# Editing a nanobody against a DUF1573 protein

A methionine, flanked by prolines in a loop, marked the site where this nanobody met its target, a DUF1573 domain-containing protein from a Flavobacteriaceae bacterium. Every structure and binding outcome here was computed, not measured.

Target sequence: MKNVVCLLMLFTGSLLIAQEKNTDISGVFEFETETIDYGKILQNEDGYREFKFKNIGNAPITISNIKSSCGCSVAEKPSKPIMPGENGSIRVKYDTYRLGGFSKTFMIRSDAQDNLKKVRIKGNVVSSAIAQN

Starting nanobody: QVQLQESGGGLVQAGGSLRLSCAASGSLFGLFGMGWYRQAPGKQRELLASIYTDGHINYADSVKDRFTISRDNAKNTVYLQINSLKPEDTAVYYCNSLFRLSPGKWLAYWGQGTQVTVSS

Predicted starting complex, target first:
């Protein structure tokens, strides 16, 4: 009876057939723009802007921290992961009480492929007294 | 170690419906979500829908008005209801499971796939 070995061999391969395993998966940022120019704005005008992006990778993106280049600007990170194919955003605020031209960087730390992503804001805040006449 | 068991594929006429099932078993520690993909001959595998353990659901724009993903938490089973099927939906449909191993480290397991064939 030589058939018993063939039957046992049929059952030993089921795990390898049942699934494919990948460990090199990552999220990938695709930003609409990496620089937002406020242009010329009046003092104390709305300082909020939004960096919109899509996760074009195959794993979620979790943003752990966003550091600003100065205390004159802050960022609000998403509280939930950004899923593959999902759109996300980072809301930033510049302190428009501060007069003059500005150019500031935000450093976005995450588990995405580019784990330290940089985006920028720039503009020029002018005095509201100039606009008064 | 994770095992994914897919079912519900087959031959269906245009305009018909199918319900695909994917059951996850084994060590589910770190399970983050499950999703459905498809691959037509000569094309890249495309994401259709995913459902995450935090309740988040995501759909591809191409199918969001015809496909519905759902989950039975007690069975760790995810379903894809596929309605108003067209010949263009003919493909191998794959389930996957997504695990977070540690910060910044992800793992995906894939099922073997189930054929969906839509006749005109």
């Amino acid at each position: 009876m030589k058939n018993v070995v063939c039957l046992l061999m049929l059952f030993t391969g089921s795990l390898l057939i049942a699934q494919e395993k990948n460990t090199d998966i990552s999220g990938v940022f695709e930003f609409e723009t990496e620089t937002i120019d406020y242009g010329k704005i009046l003092q104390n005008e709305d300082g909020y802007r939004e960096f919109k992006f899509k996760n074009i990778g195959n794993a979620p993106i979790t943003i752990s921290n966003i550091k600003s280049s100065c205390g004159c600007s802050v960022a609000e990170k998403p509280s939930k992961p950004i899923m593959p194919g999902e759109n996300g955003s980072i809301r930033v605020k510049y302190d428009t009480y501060r007069l003059g031209g500005f150019s500031k960087t935000f450093m976005i730390r995450s588990d995405a492929q580019d784990n330290l992503k940089k985006v920028r804001i720039k503009g020029n805040v002018v005095s509201s007294a100039i606009a008064q006449n | 170690q994770v095992q994914l068991q897919e079912s519900g594929g087959g031959l269906v006429q245009a305009g018909g419906s199918l319900r695909l099932s994917c059951a996850a078993s084994g060590s589910l520690f770190g399970l983050f979500g499950m999703g459905w993909y498809r691959q037509a001959p000569g094309k890249q595998r495309e994401l259709l829908a995913s459902i995450y353990t935090d309740g988040h659901i995501n759909y591809a724009d191409s199918v969001k008005d015809r496909f519905t993903i759902s989950r039975d938490n007690a069975k760790n089973t995810v379903y894809l209801q596929i309605n108003s099927l067209k010949p263009e939906d003919t493909a191998v449909y794959y389930c996957n499971s997504l695990f977070r191993l540690s910060p910044g480290k992800w793992l995906a397991y894939w099922g073997q796939g189930t054929q969906v064939t839509v006749s005109s």

Numbering runs sequentially along each chain, not by an antibody scheme. In the starting model, the target's methionine, M83, lay against binder F32 and Y52. The binder's third loop, CDR3, covered target I25, A59 and P60, while the backbones of binder A108 and W110 paired with a target strand at N22 and E20.

## R100Y/W106N/A108V

In this model, R100Y/W106N/A108V left the binder far worse at binding. Binder W106 had rested on target I25, A59 and P60, A108 had bonded to the target strand, and R100 had no steady partner. The variant could not be placed reliably. Losing the broad tryptophan ring was a plausible cause, though the edits were not separated.

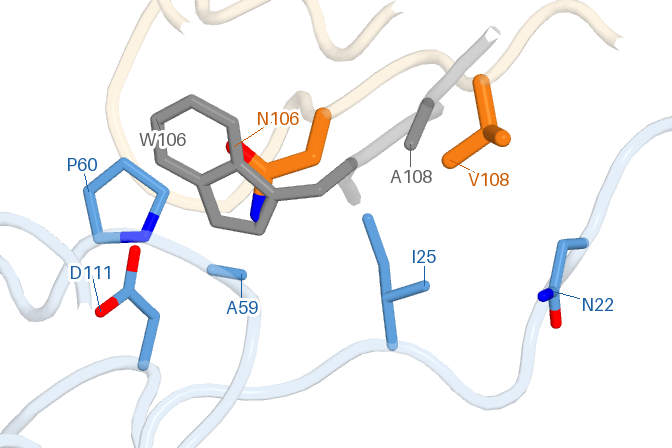
W106N and A108V near target N22, I25, A59 and P60, with old side chains gray, new ones orange and target residues blue. In every panel, a dashed line is a polar contact in that particular model; the description keeps to bonds found in a majority of the models.

## W106Y

After W106Y, the binder was predicted to hold on far more loosely than the running best, still the starting design. This edit alone left no credible binding mode. Tyrosine is aromatic too, but its smaller ring and polar tip probably made a poor cover for the nonpolar patch of target I25, A59 and P60.

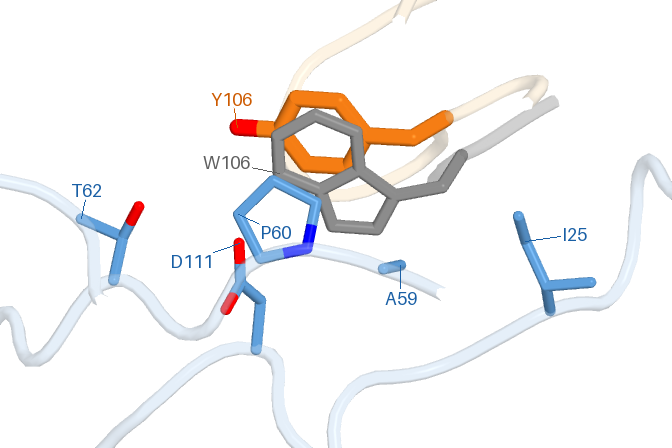
W106Y beside target I25, A59, P60, T62 and D111.

## Y52S/D54L/L98M

Much weaker binding was computed for Y52S/D54L/L98M. In CDR2, Y52 had leaned on target M83 and D54 had grazed target K80, while CDR3's L98 had met target P60. No dependable complex emerged. Serine cannot cover a methionine as a ring can, which may have contributed.

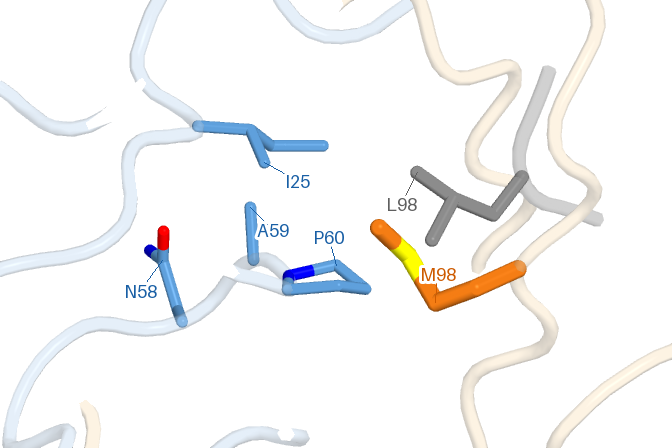
L98M with target I25, N58, A59 and P60.

## Y52E/L107V/Y109E

With Y52E/L107V/Y109E included, the binder was expected to fall far short of the running best. Binder Y52 had touched target M83, L107 had touched K21, and Y109 both Q19 and K21. The new arrangement was uncertain, but trading rings for charged groups and shortening the leucine likely removed useful packing surface.

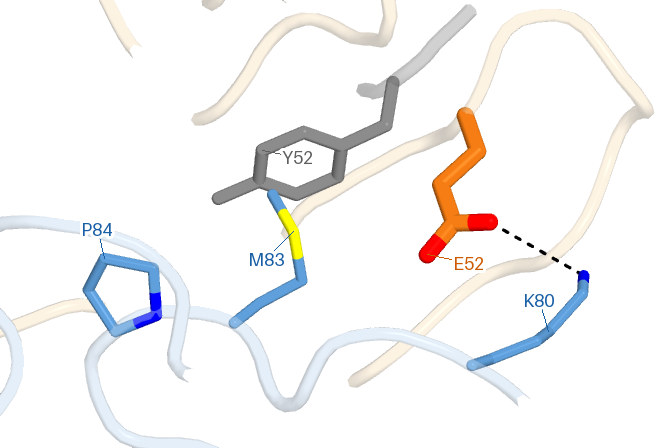
Y52E near target K80, M83 and P84.

## L98F/F99I/R100Q

In the model, L98F/F99I/R100Q made the binder better at binding. Where binder L98 had reached only target P60, F98 spanned I25, P60, M83 and P84, nonpolar neighbours well suited to a phenyl ring. Binder position 99 still had no steady partner, and Q100 only brushed target T62 and D111.

Elsewhere, binder Y37 gained a hydrogen bond to the backbone of target P84, and L47 met target G85 and E86. Binder H56 lost its bond to target E86, and Q112 its contact with I17. F98 looked like the main contributor, but it was not tested alone. All three edits were carried forward in the new running best.

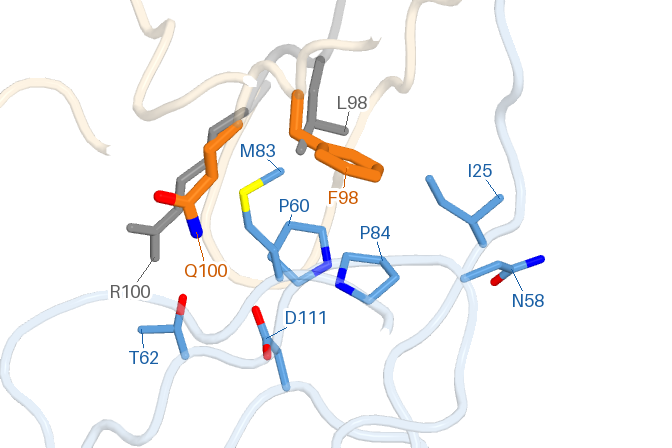
L98F and R100Q with target I25, P60, T62, M83, P84 and D111.

## F98L/I99H/A108G

After F98L/I99H/A108G, the predicted grip was looser than the running best's. Back as leucine, binder residue 98 kept target P60 but lost I25, M83 and P84, and binder Y37 lost its hydrogen bond. H99 found no steady partner, and G108 preserved the backbone bond to target N22. This supported a role for the phenyl ring, although glycine's flexibility could also have cost something.

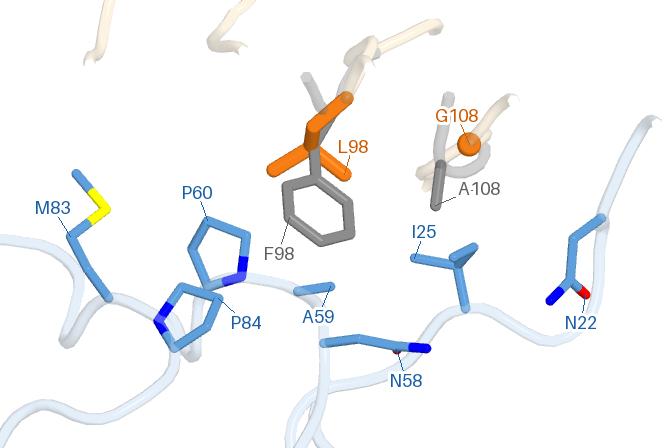
F98L and A108G with target N22, I25, P60, M83 and P84.

## D54Y/N58S/Y109N

The computation gave weaker binding for D54Y/N58S/Y109N. In the running best, binder D54 formed a salt bridge with target K80, whereas the uncharged Y54 made no lasting contact. Binder S58 kept a hydrogen bond to target E86 but no longer packed against it, N109 still met target K21, and W106 slipped off target P81. The missing charge pair was one likely cost.

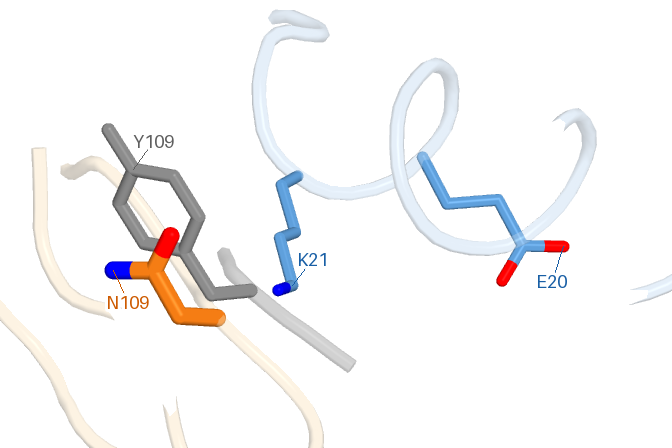
Y109N beside target E20 and K21.

## A108H

Carrying A108H, the binder was predicted to underperform the running best by a wide margin. Binder A108 had bonded to target N22 backbone to backbone, and with histidine there was no convincing fit. Histidine offers the same backbone groups, so the likely problem was a bulky side chain where the two chains ran close together.

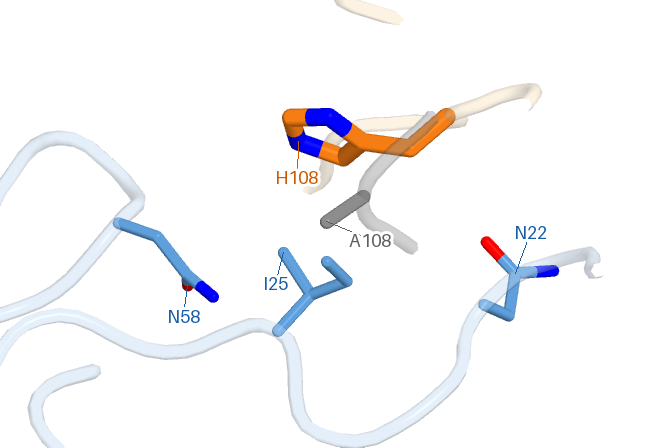
A108H near target N22, I25 and N58.

## N96Y/G104D/Y109N

As modelled, N96Y/G104D/Y109N left the binder much worse at binding. In CDR3, N96 had lacked a steady contact, G104 had skimmed target D111, and Y109 had lain against target K21. The variant's position was unresolved. An aspartate near target D111 might have been repelled, and the added tyrosine might have crowded the loop.

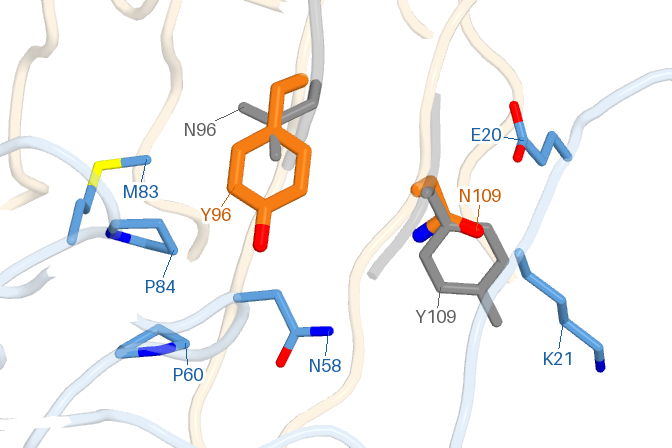
N96Y and Y109N, laid onto the earlier design's pose, with target E20, K21, P60, M83 and P84.

## Y52M/N58S/Q100H

After Y52M/N58S/Q100H, the modelled hold was far looser than the running best's. There, binder Y52 packed against target K80, M83 and E86, and hydrogen-bonded to E86 and the P81 backbone. Binder N58 also engaged E86, while Q100 was peripheral. No trustworthy placement remained, perhaps because methionine supplied neither the ring nor the hydroxyl.

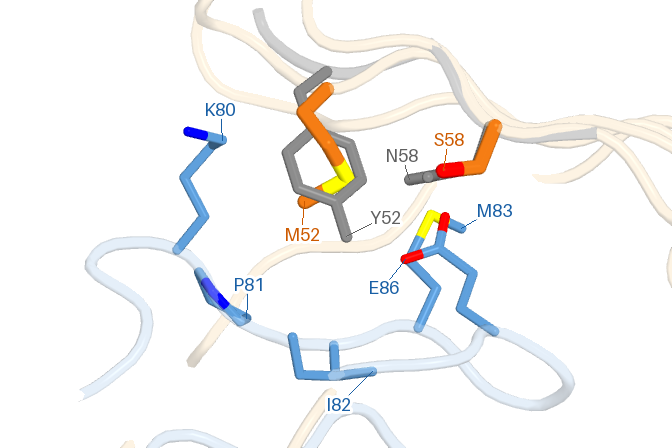
Y52M and N58S, laid onto the earlier design's pose, with target K80, P81, M83 and E86.

## D54Y/N58Q/W106F

Far weaker binding was computed for D54Y/N58Q/W106F. Binder W106 had covered target I25, A59, P60 and P81, with hydrogen bonds to D111 and the P60 backbone. Phenylalanine is smaller, and its ring has no donor for such bonds. The other edits altered the partners of target K80 and E86, and without a reliable structure the blame could not be divided.

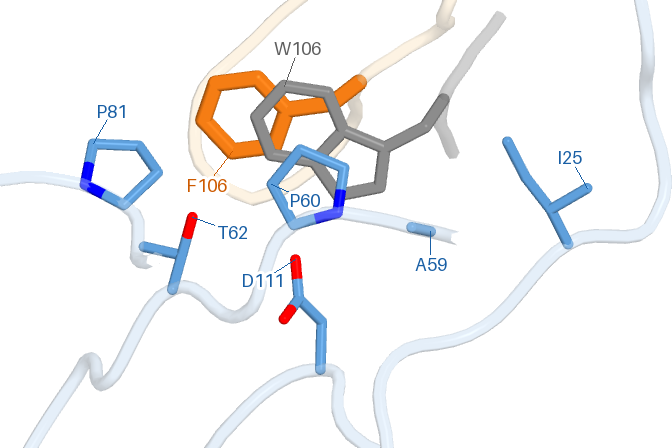
W106F, laid onto the earlier design's pose, with target I25, A59, P60, P81 and D111.

## F32Y/W106Y/A108D

With F32Y/W106Y/A108D, the binder was expected to trail the running best badly. Binder F32 had touched target P81, W106 had covered the patch around P60, and A108 had paired with N22. The model found no clear docking. W106Y had already been damaging alone, and a charge beside the target strand may have added to that, so little could be learned about F32Y.

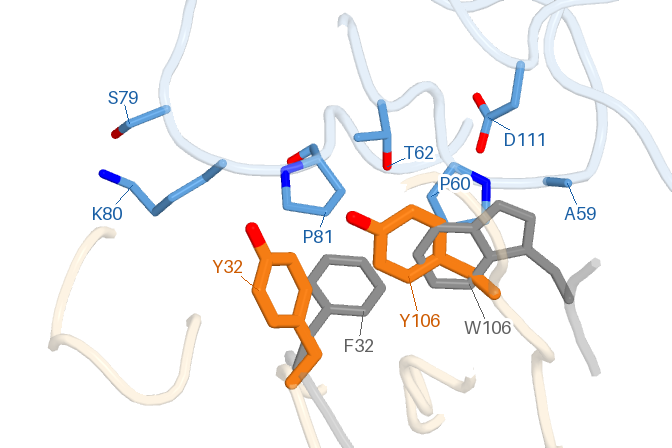
W106Y and F32Y, laid onto the earlier design's pose, with target A59, P60, K80, P81 and D111.

## Y52F/F98M/A108T

In this model, Y52F/F98M/A108T appeared to make binding far worse. The edits removed the hydroxyl that had bonded to target P81 and E86, took away the ring spanning target I25, P60, M83 and P84, and put a branched side chain beside target N22. Any of these could have mattered, and the new contacts were too uncertain to read.

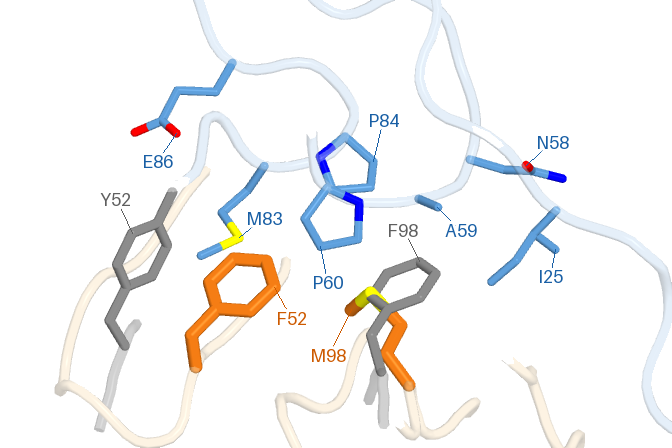
F98M and Y52F with target I25, P60, M83, P84 and E86.

## G33T

After G33T, the binder was predicted to hold on more tightly than the running best. Glycine at this CDR1 position had made no steady contact, whereas threonine reached target M83. Binder F32 lost its contact with target P81, and S50 its hydrogen bond to E86, but the extra packing against the methionine apparently outweighed those losses. Threonine may also have stiffened the loop. G33T was carried forward in the new running best.

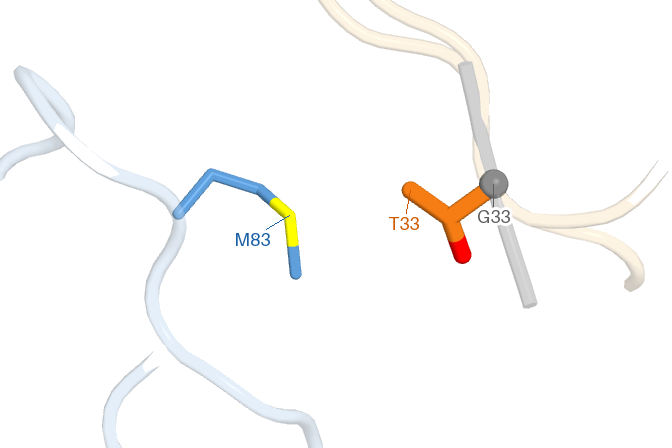
G33T beside target M83, with the old binder laid onto the new pose.

## Y52H/G104K/A108N

The prediction for Y52H/G104K/A108N was much weaker binding. Binder H52 kept target M83 but lost the tyrosine's contacts with K80, P81 and E86. N108 gave up the backbone bond to target N22 and merely grazed E20 and I25. The whole binder shifted, with W106 leaving target I25 and Y109 leaving K21. New contacts, including a hydrogen bond from binder K104 to target N115, evidently did not compensate.

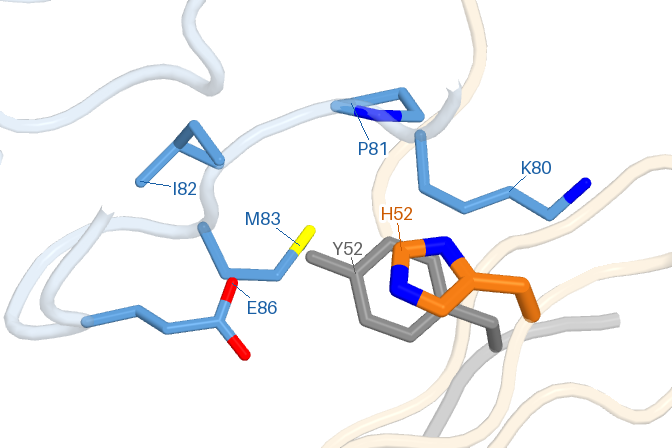
Y52H with target K80, P81, I82, M83 and E86.

## S50G/Y52W/H56A

With S50G/Y52W/H56A included, the binder was expected to track the running best closely. Binder W52 lost the tyrosine's hydrogen bonds but lay across target K80, P81 and M83, so its larger ring may have made up the difference. A56 still touched target K80, and G50 stayed at the fringe of M83. Binder T33 lost its contact with that methionine, while W110 gained a hydrogen bond to target N22. The edits were not kept.

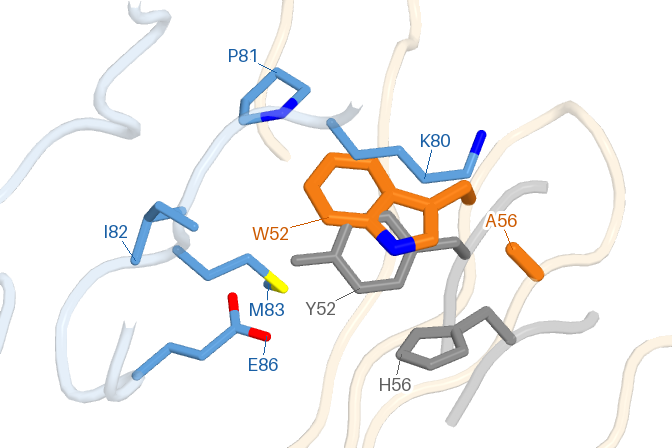
Y52W and H56A with target K80, P81, I82, M83 and E86.

## S50R

In the model, S50R left the binder worse at binding. Binder S50 had hardly reached target M83, and arginine packed against it. However, binder Y52 lost its hydrogen bond to the backbone of target P81, and W110 lost its backbone pairing with target E20. The long side chain seemed to gain its contact by nudging other parts of the interface out of place.

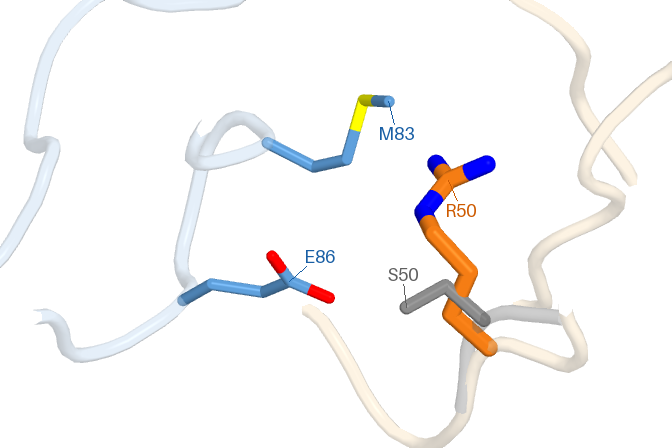
S50R near target M83 and E86.

## The design with G33T/L98F/F99I/R100Q

The best design overall carried G33T/L98F/F99I/R100Q. It was predicted to bind far better than the start, with moderate confidence in the modelled interface.

Final sequence: QVQLQESGGGLVQAGGSLRLSCAASGSLFGLFTMGWYRQAPGKQRELLASIYTDGHINYADSVKDRFTISRDNAKNTVYLQINSLKPEDTAVYYCNSFIQLSPGKWLAYWGQGTQVTVSS

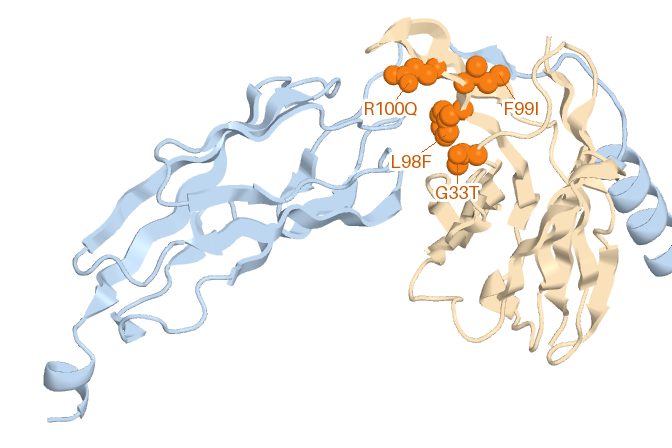
The whole final complex, with the target pale blue, the binder pale orange and side chains that differ from the start as orange spheres.

## What this target wants from a binder

The predictions favored broad rings over the target's nonpolar patch: tryptophan at binder position 106 against I25, A59, P60 and P81, and phenylalanine at 98 against P60, M83 and P84. Threonine at 33 added compact packing on target M83. At binder position 52 they favored tyrosine, with tryptophan tolerated in one combination. Every variant with a smaller residue there fared far worse, though each carried other edits.

Around that core, the favored design kept an acidic D54 opposite target K80, a polar N58 bonded to target E86, and the backbones of A108 and W110 paired with the target strand. Alanine suited position 108: glycine preserved the bond in a weaker variant, and anything larger came with a steep predicted loss. The predictions argued most directly against a smaller ring at 106, bulk at 108 and a long arginine at 50.